Designing a minibinder against a DUF302 protein

A tryptophan ends the chain of our target, a DUF302 domain-containing protein from Betaproteobacteria. Its broad ring lies beside a helix rich in acidic side chains, and a helical minibinder of 69 residues sits against both. All structures and binding effects here are computed, and none has been tested by experiment.

Target sequence: MVSTHLFGAPHGASRFFIVLLSLLCLSSASFAEDSVVVKVGNSDFRTAHDGLIEAIESEGLVVGSILPFRDMLARTAVGDGTIPYGEAEIVQFCSAVLAAELVREDPVQLTLCPLSIALYTIKGKSSEIRLAYRSSGNATAGRLRAESLLQRIVLRAAELARLRW

Starting binder: SQQEIRQMVDEIEQAAEEIVRENAGDRRGAVYQTAQRALRLIREYRAQGGADDDLLHRIRFKARLLKAM

Predicted complex (target, then binder):
Amino acid sequence: MVSTHLFGAPHGASRFFIVLLSLLCLSSASFAEDSVVVKVGNSDFRTAHDGLIEAIESEGLVVGSILPFRDMLARTAVGDGTIPYGEAEIVQFCSAVLAAELVREDPVQLTLCPLSIALYTIKGKSSEIRLAYRSSGNATAGRLRAESLLQRIVLRAAELARLRW
Amino acid sequence: SQQEIRQMVDEIEQAAEEIVRENAGDRRGAVYQTAQRALRLIREYRAQGGADDDLLHRIRFKARLLKAM
């Protein structure tokens, strides 16, 4: 009569499975659209703006342009009714090294350059800041590096947006 | 007052210059690099006539960040 204990797993293998499952869940959480959104409560647009610029500069990058998106819509919004933003801007920046990698992988990947991060508030909710970017996906090494860079910047910008003065 | 703003910017510049000098042994460090970026921003602010409120707000933000570091 053979009695076998079927329940036993190495602690290390269980931790790897949890980490891997967490990565898969994160990917599933973003499947609704190509955009990643990070929300920061109890902040203000000017603090978040300065924090986003600092986060980009901390990566050794320079802001290329800042598009005043709400103001652009307001100038051209005829018959639309309402603009959904309290404030909104799109911050663009470039990494020459990353851009070279992306276009070497596939010439069409120039459409990923420059990188962009949107900073915005929903009208009537001025203390809840949103940082968002279009996901570069994971199809190539260059796209993974672009995604990692965007994520690092947004997470740092979110930390800096919480600074109270 | 415009005089108070100029004095505040001068004080930030002096503090950032001291930080750069004190951290010259770690030029890749965040403190050194942030202080250097603050100094460049002050030069830009003055080159534009010392009237750009967005640049002034960024200068003050970097000064506060340096104090927290």

The binder makes contact mainly through its third helix, with help from its second. Mutations are always in the binder. Each design is compared with the baseline, the best design so far, and its mutations are carried forward only where stated.

We begin with Arg37→Phe/Phe61→Ala/Leu65→Phe. Arg37 forms salt bridges with target Glu54 and Glu57, Phe61 lies against target Asp50, Gly51, Glu54 and Trp165, and Leu65 touches that same Glu54. In silico, the combination should lower affinity sharply. No reliable pose emerges. Losing both the salt bridges and the central ring is a plausible cause, though their shares cannot be separated.

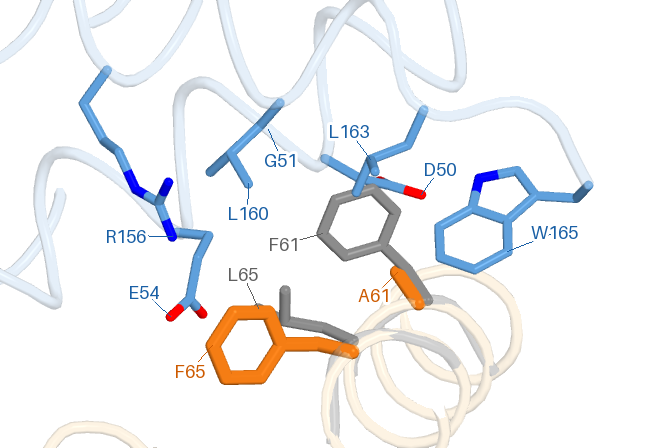
Phe61→Ala and Leu65→Phe overlaid on the earlier pose, with old side chains gray, new ones orange and target residues, including Glu54 and Trp165, blue. Here and below, any dashes link polar atoms that lie close in one sampled model; the description keeps to bonds found in a majority of the models.

His57→Val replaces a ring that rests against target Arg46 and hydrogen-bonds to target Asp50. The predicted effect on binding is strongly unfavorable, and the binder has no dependable placement. Valine is short and cannot make that hydrogen bond, which may explain the loss.

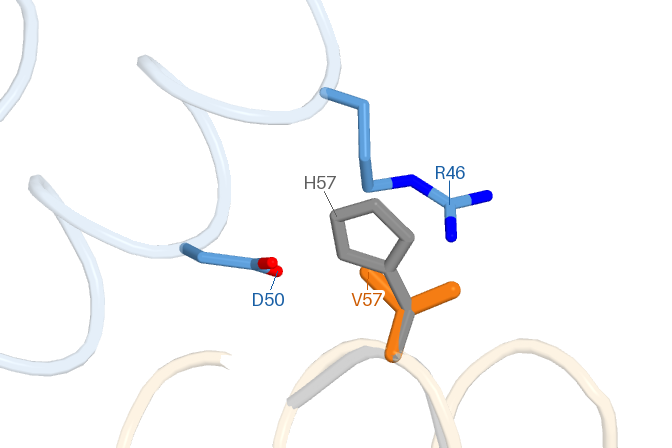
His57→Val overlaid on the earlier pose beside target Arg46 and Asp50.

Leu56→Arg/His57→Arg/Lys62→Leu changes the same histidine, along with Leu56, which has no lasting target contact, and Lys62, which pairs with target Glu54 and Glu57. This variant is expected to bind less strongly. Arg57 forms a salt bridge with target Asp50 but brings positive charge close to target Arg46, while Leu62 only grazes target Glu54. Binder Thr34 and Asp54 lose their bonds to target Glu54 and Arg46, respectively. Repulsion and lost pairing probably both contribute.

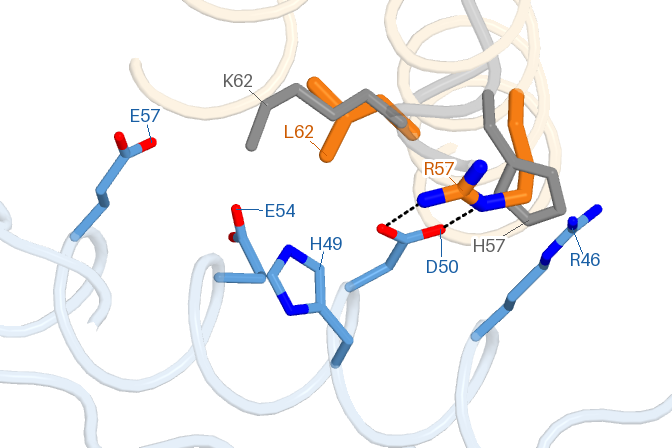
His57→Arg and Lys62→Leu near target Arg46, Asp50, Glu54 and Glu57.

His57→Asn/Arg58→Asp/Leu65→Arg alters the histidine, the leucine on target Glu54, and Arg58, which leans on target Ile53 and pairs with target Glu57. Computed binding comes out far weaker than for the baseline. The binder adopts another pose, with Asn57 and Asp58 near target Gly124, and Arg65 reaching target Asp44 and Trp165. Reversing a charge opposite the acidic helix may help dislodge it.

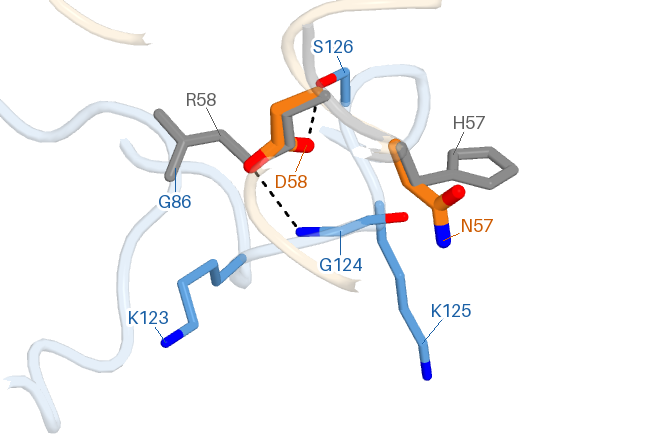
Arg58→Asp and His57→Asn near target Gly124 and Ser126, with the old binder overlaid on the new pose.

Asp53→Glu/Phe61→Tyr lengthens a residue that brushes target Arg46 and adds a hydroxyl to the ring over target Gly51. Our model estimates greatly diminished binding and gives no trustworthy pose. The hydroxyl may lack room or a bonding partner, although it is not tested alone.

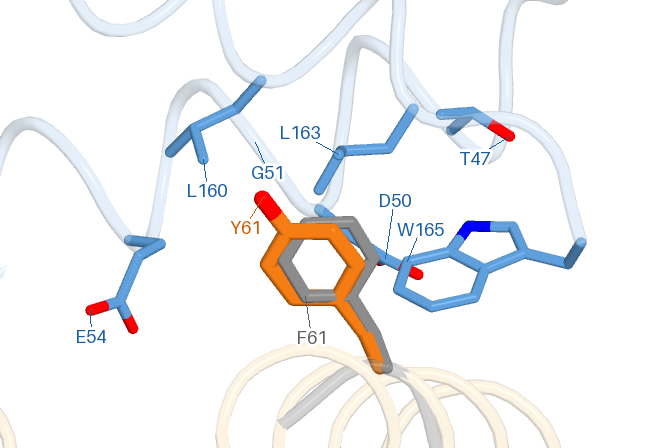
Phe61→Tyr overlaid on the earlier pose near target Asp50, Gly51 and Trp165.

His57→Asp/Phe61→Glu puts acids in place of the rings that touch target Asp50. As I read the prediction, this is a large loss for binding. No convincing complex forms, plausibly because the new carboxylates face an already acidic surface.

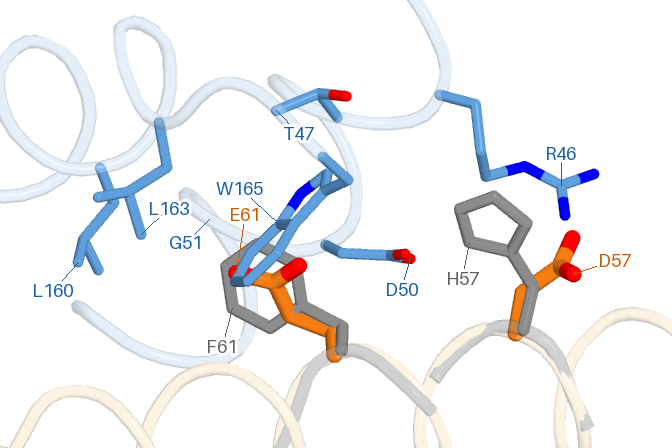
Phe61→Glu and His57→Asp overlaid on the earlier pose near target Arg46, Asp50 and Trp165.

His57→Tyr/Phe61→Tyr puts tyrosine at those same positions beside target Asp50. In silico, affinity should fall steeply, and the pose is again uncertain. Being aromatic is apparently not enough here, so size and the placement of polar atoms probably matter too.

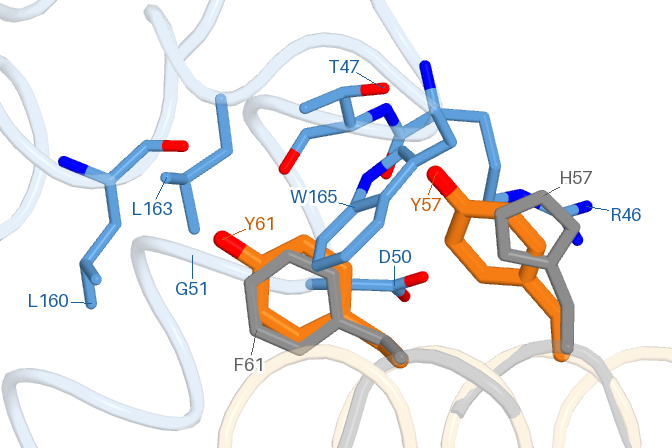
Phe61→Tyr and His57→Tyr overlaid on the earlier pose near target Arg46, Asp50 and Trp165.

Arg37→Asn/Arg64→Phe replaces the arginine bridging target Glu54 and Glu57 and another lying against target Trp165. When binding is modeled, the call is neutral, and the baseline stays. Asn37 hardly reaches target Glu57, but binder Arg40 now pairs with it, and Phe64 covers target Leu163 and Trp165. These contacts may offset the lost salt bridges.

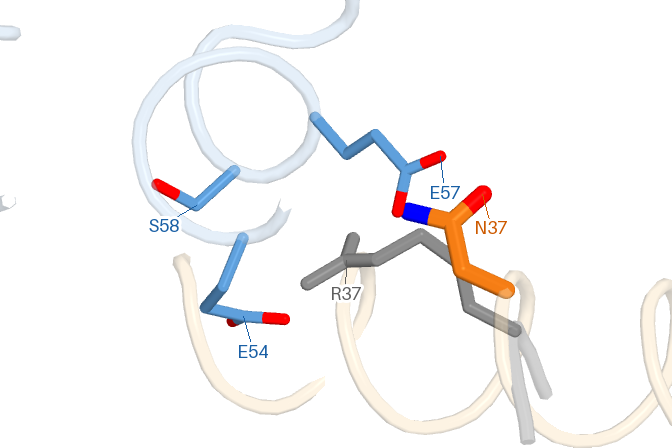
Arg37→Asn beside target Glu54, Glu57 and Ser58.

Arg58→Lys/Arg64→Ile changes the arginine at target Ile53 and Glu57 and the one at target Trp165. By prediction, this variant probably binds less strongly. Ile64 still meets the tryptophan, but Lys58 turns toward target His49 and Asp50, and binder Thr34 loses its hydrogen bond. Positive charge alone may not substitute for arginine's reach.

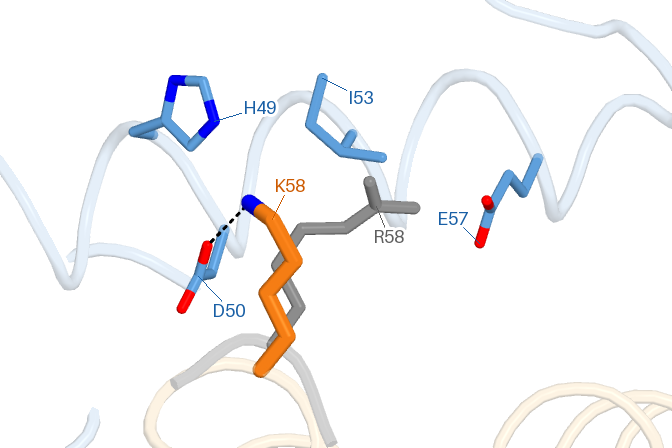
Arg58→Lys among target His49, Asp50, Ile53 and Glu57.

Lys62→Glu reverses the charge paired with target Glu54 and Glu57. Modeled binding comes out far weaker than for the baseline, without a settled pose. Because this mutation stands alone, it is good evidence that position 62 matters, most likely because attraction becomes repulsion.

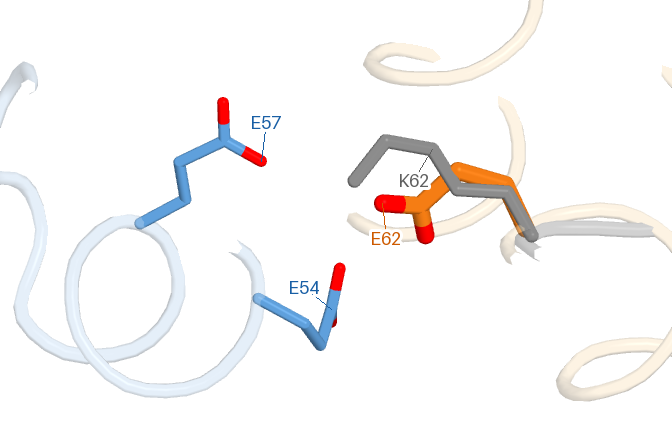
Lys62→Glu overlaid on the earlier pose beside target Glu54 and Glu57.

Ala68→Glu lengthens a residue near the end of the third helix that has no lasting target contact. Our model estimates that it boosts binding, and this design becomes the baseline. Glu68 only brushes target Leu163. Elsewhere, binder Asp53 gains a backbone hydrogen bond with target Arg46, His57 meets target Trp165, and Arg58 meets target Asp50. The helix may seat better, though the light direct contact hardly explains why.

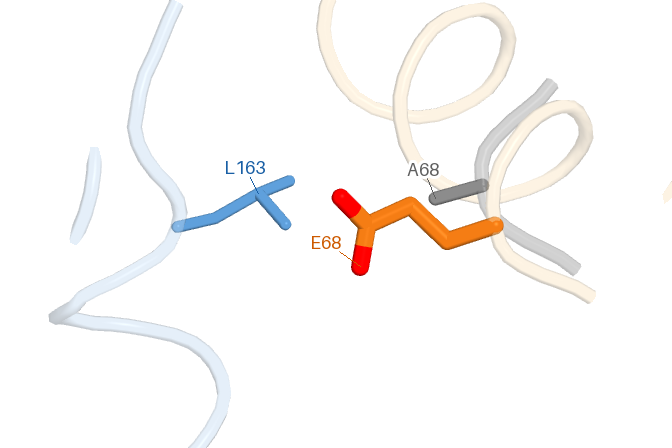
Ala68→Glu beside target Leu163.

Ala15→Ser/Arg43→Glu changes residues in the first and second helices, neither in steady contact with the target. As I see it, this is a predicted gain for binding, and both mutations join the baseline. The new side chains also stay off the target, so contacts do not explain the result.

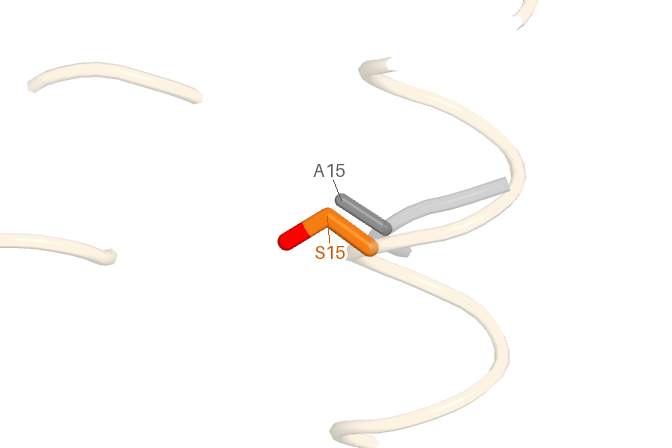
Ala15→Ser, with no target residue close enough to draw.

Thr34→Ile/Lys67→Ala replaces the threonine hydrogen-bonded to target Glu54 and a lysine with no regular target partner. In silico, the pair should lower affinity greatly, and no reliable pose is found. The missing hydrogen bond or the reduced positive charge could be responsible, but this design cannot tell us which.

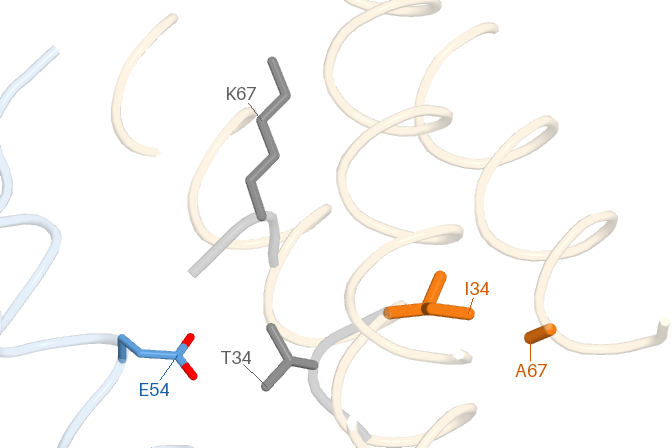
Thr34→Ile and Lys67→Ala overlaid on the earlier pose, with target Glu54.

Thr34→Asn/Arg60→Gln changes that threonine again, together with an arginine resting on target Trp165. The computed verdict on binding is strongly unfavorable. Gln60 keeps the tryptophan contact, but Asn34 scarcely touches target Glu54. Binder Arg37 loses its salt bridge to that glutamate, and binder Asp53 its backbone bond with target Arg46, suggesting a loosened polar network.

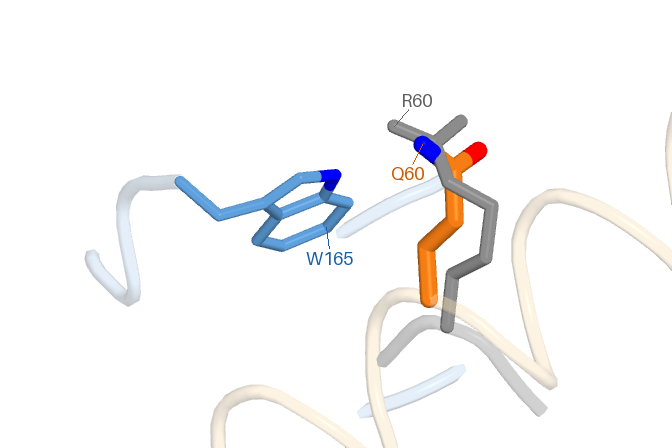
Arg60→Gln beside target Trp165.

Gln7→Ala/Asp52→Asn alters a first-helix residue and a loop residue, both without lasting target contacts. The variant is expected to bind about as strongly, so the baseline stands. Neither replacement engages the target, which fits that result.

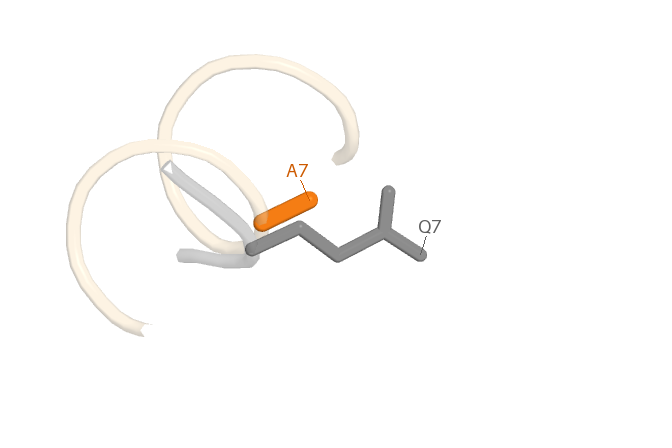
Gln7→Ala, with no target residue near enough to show.

Thr34→Ile/Glu43→Arg/Glu68→Leu revisits the threonine on target Glu54, restores the original residue at noncontacting position 43, and replaces the glutamate brushing target Leu163. Predicted binding comes out stronger than for the baseline, and all three mutations are kept. Ile34 nestles against target Glu54 and Leu68 against target Leu163, while Arg43 stays off the target. Added nonpolar contact is a likely reason, though no mutation is isolated. Since isoleucine is tolerated here, its earlier result may reflect Lys67→Ala or the different residues at positions 43 and 68.

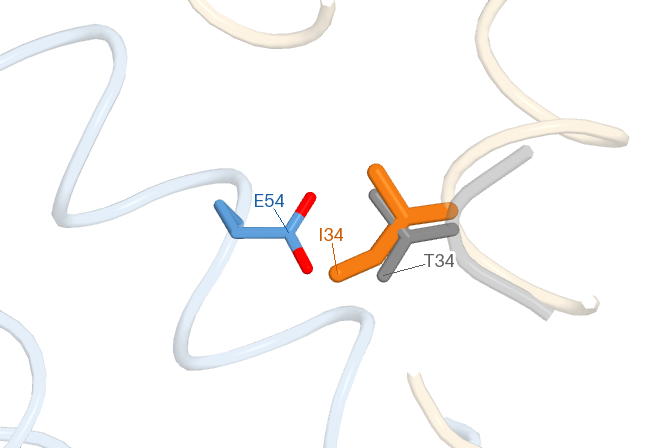
Thr34→Ile beside target Glu54.

Arg60→Pro/Arg64→Gln replaces arginines lying against target Trp165. By now Arg64 also touches target Leu163 and hydrogen-bonds to the backbone of target Arg164. Our model estimates sharply diminished binding, with no dependable pose. Proline probably disrupts the third helix, and glutamine may give up the contacts of Arg64.

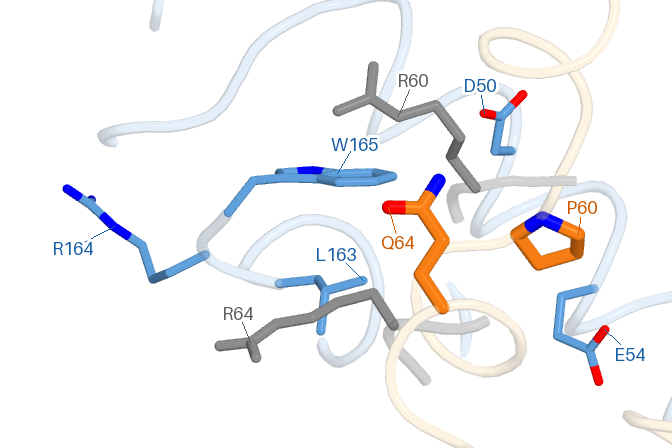
Arg64→Gln and Arg60→Pro overlaid on the earlier pose near target Leu163, Arg164 and Trp165.

The best design overall carries Ala15→Ser/Thr34→Ile/Ala68→Leu relative to the start, and it is predicted to bind far better, in a confidently modeled pose.

Final binder: SQQEIRQMVDEIEQSAEEIVRENAGDRRGAVYQIAQRALRLIREYRAQGGADDDLLHRIRFKARLLKLM

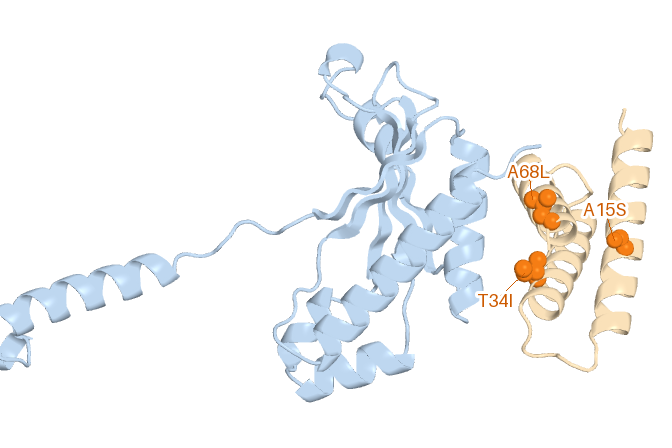
The final complex, with the target pale blue, the binder pale orange and side chains that differ from the start as orange spheres.

What does this target want? The predictions favor a helix with phenylalanine at position 61, lying over target Gly51 and against target Leu163 and Trp165, and histidine at 57, between target Arg46 and Asp50. Every design replacing either fares worse, although only the histidine is changed alone. Around this core they favor complementary charges: binder Arg37, Arg58 and Lys62 facing the patch formed by target Glu54 and Glu57, and binder Asp53 and Asp54 facing target Arg46. Of these, Arg37 appears replaceable when other contacts compensate.

The predictions also favor a design with nonpolar side chains at 34, 65 and 68, against target Glu54, Leu160 and Leu163. Long or broad side chains suit target Trp165, with arginine at binder position 60 and arginine or perhaps phenylalanine at 64. The changes to avoid, on this computed evidence, are acids opposite the target's acidic patch, positive charge beside target Arg46, small or polar replacements for binder Phe61, and proline within the binding helix.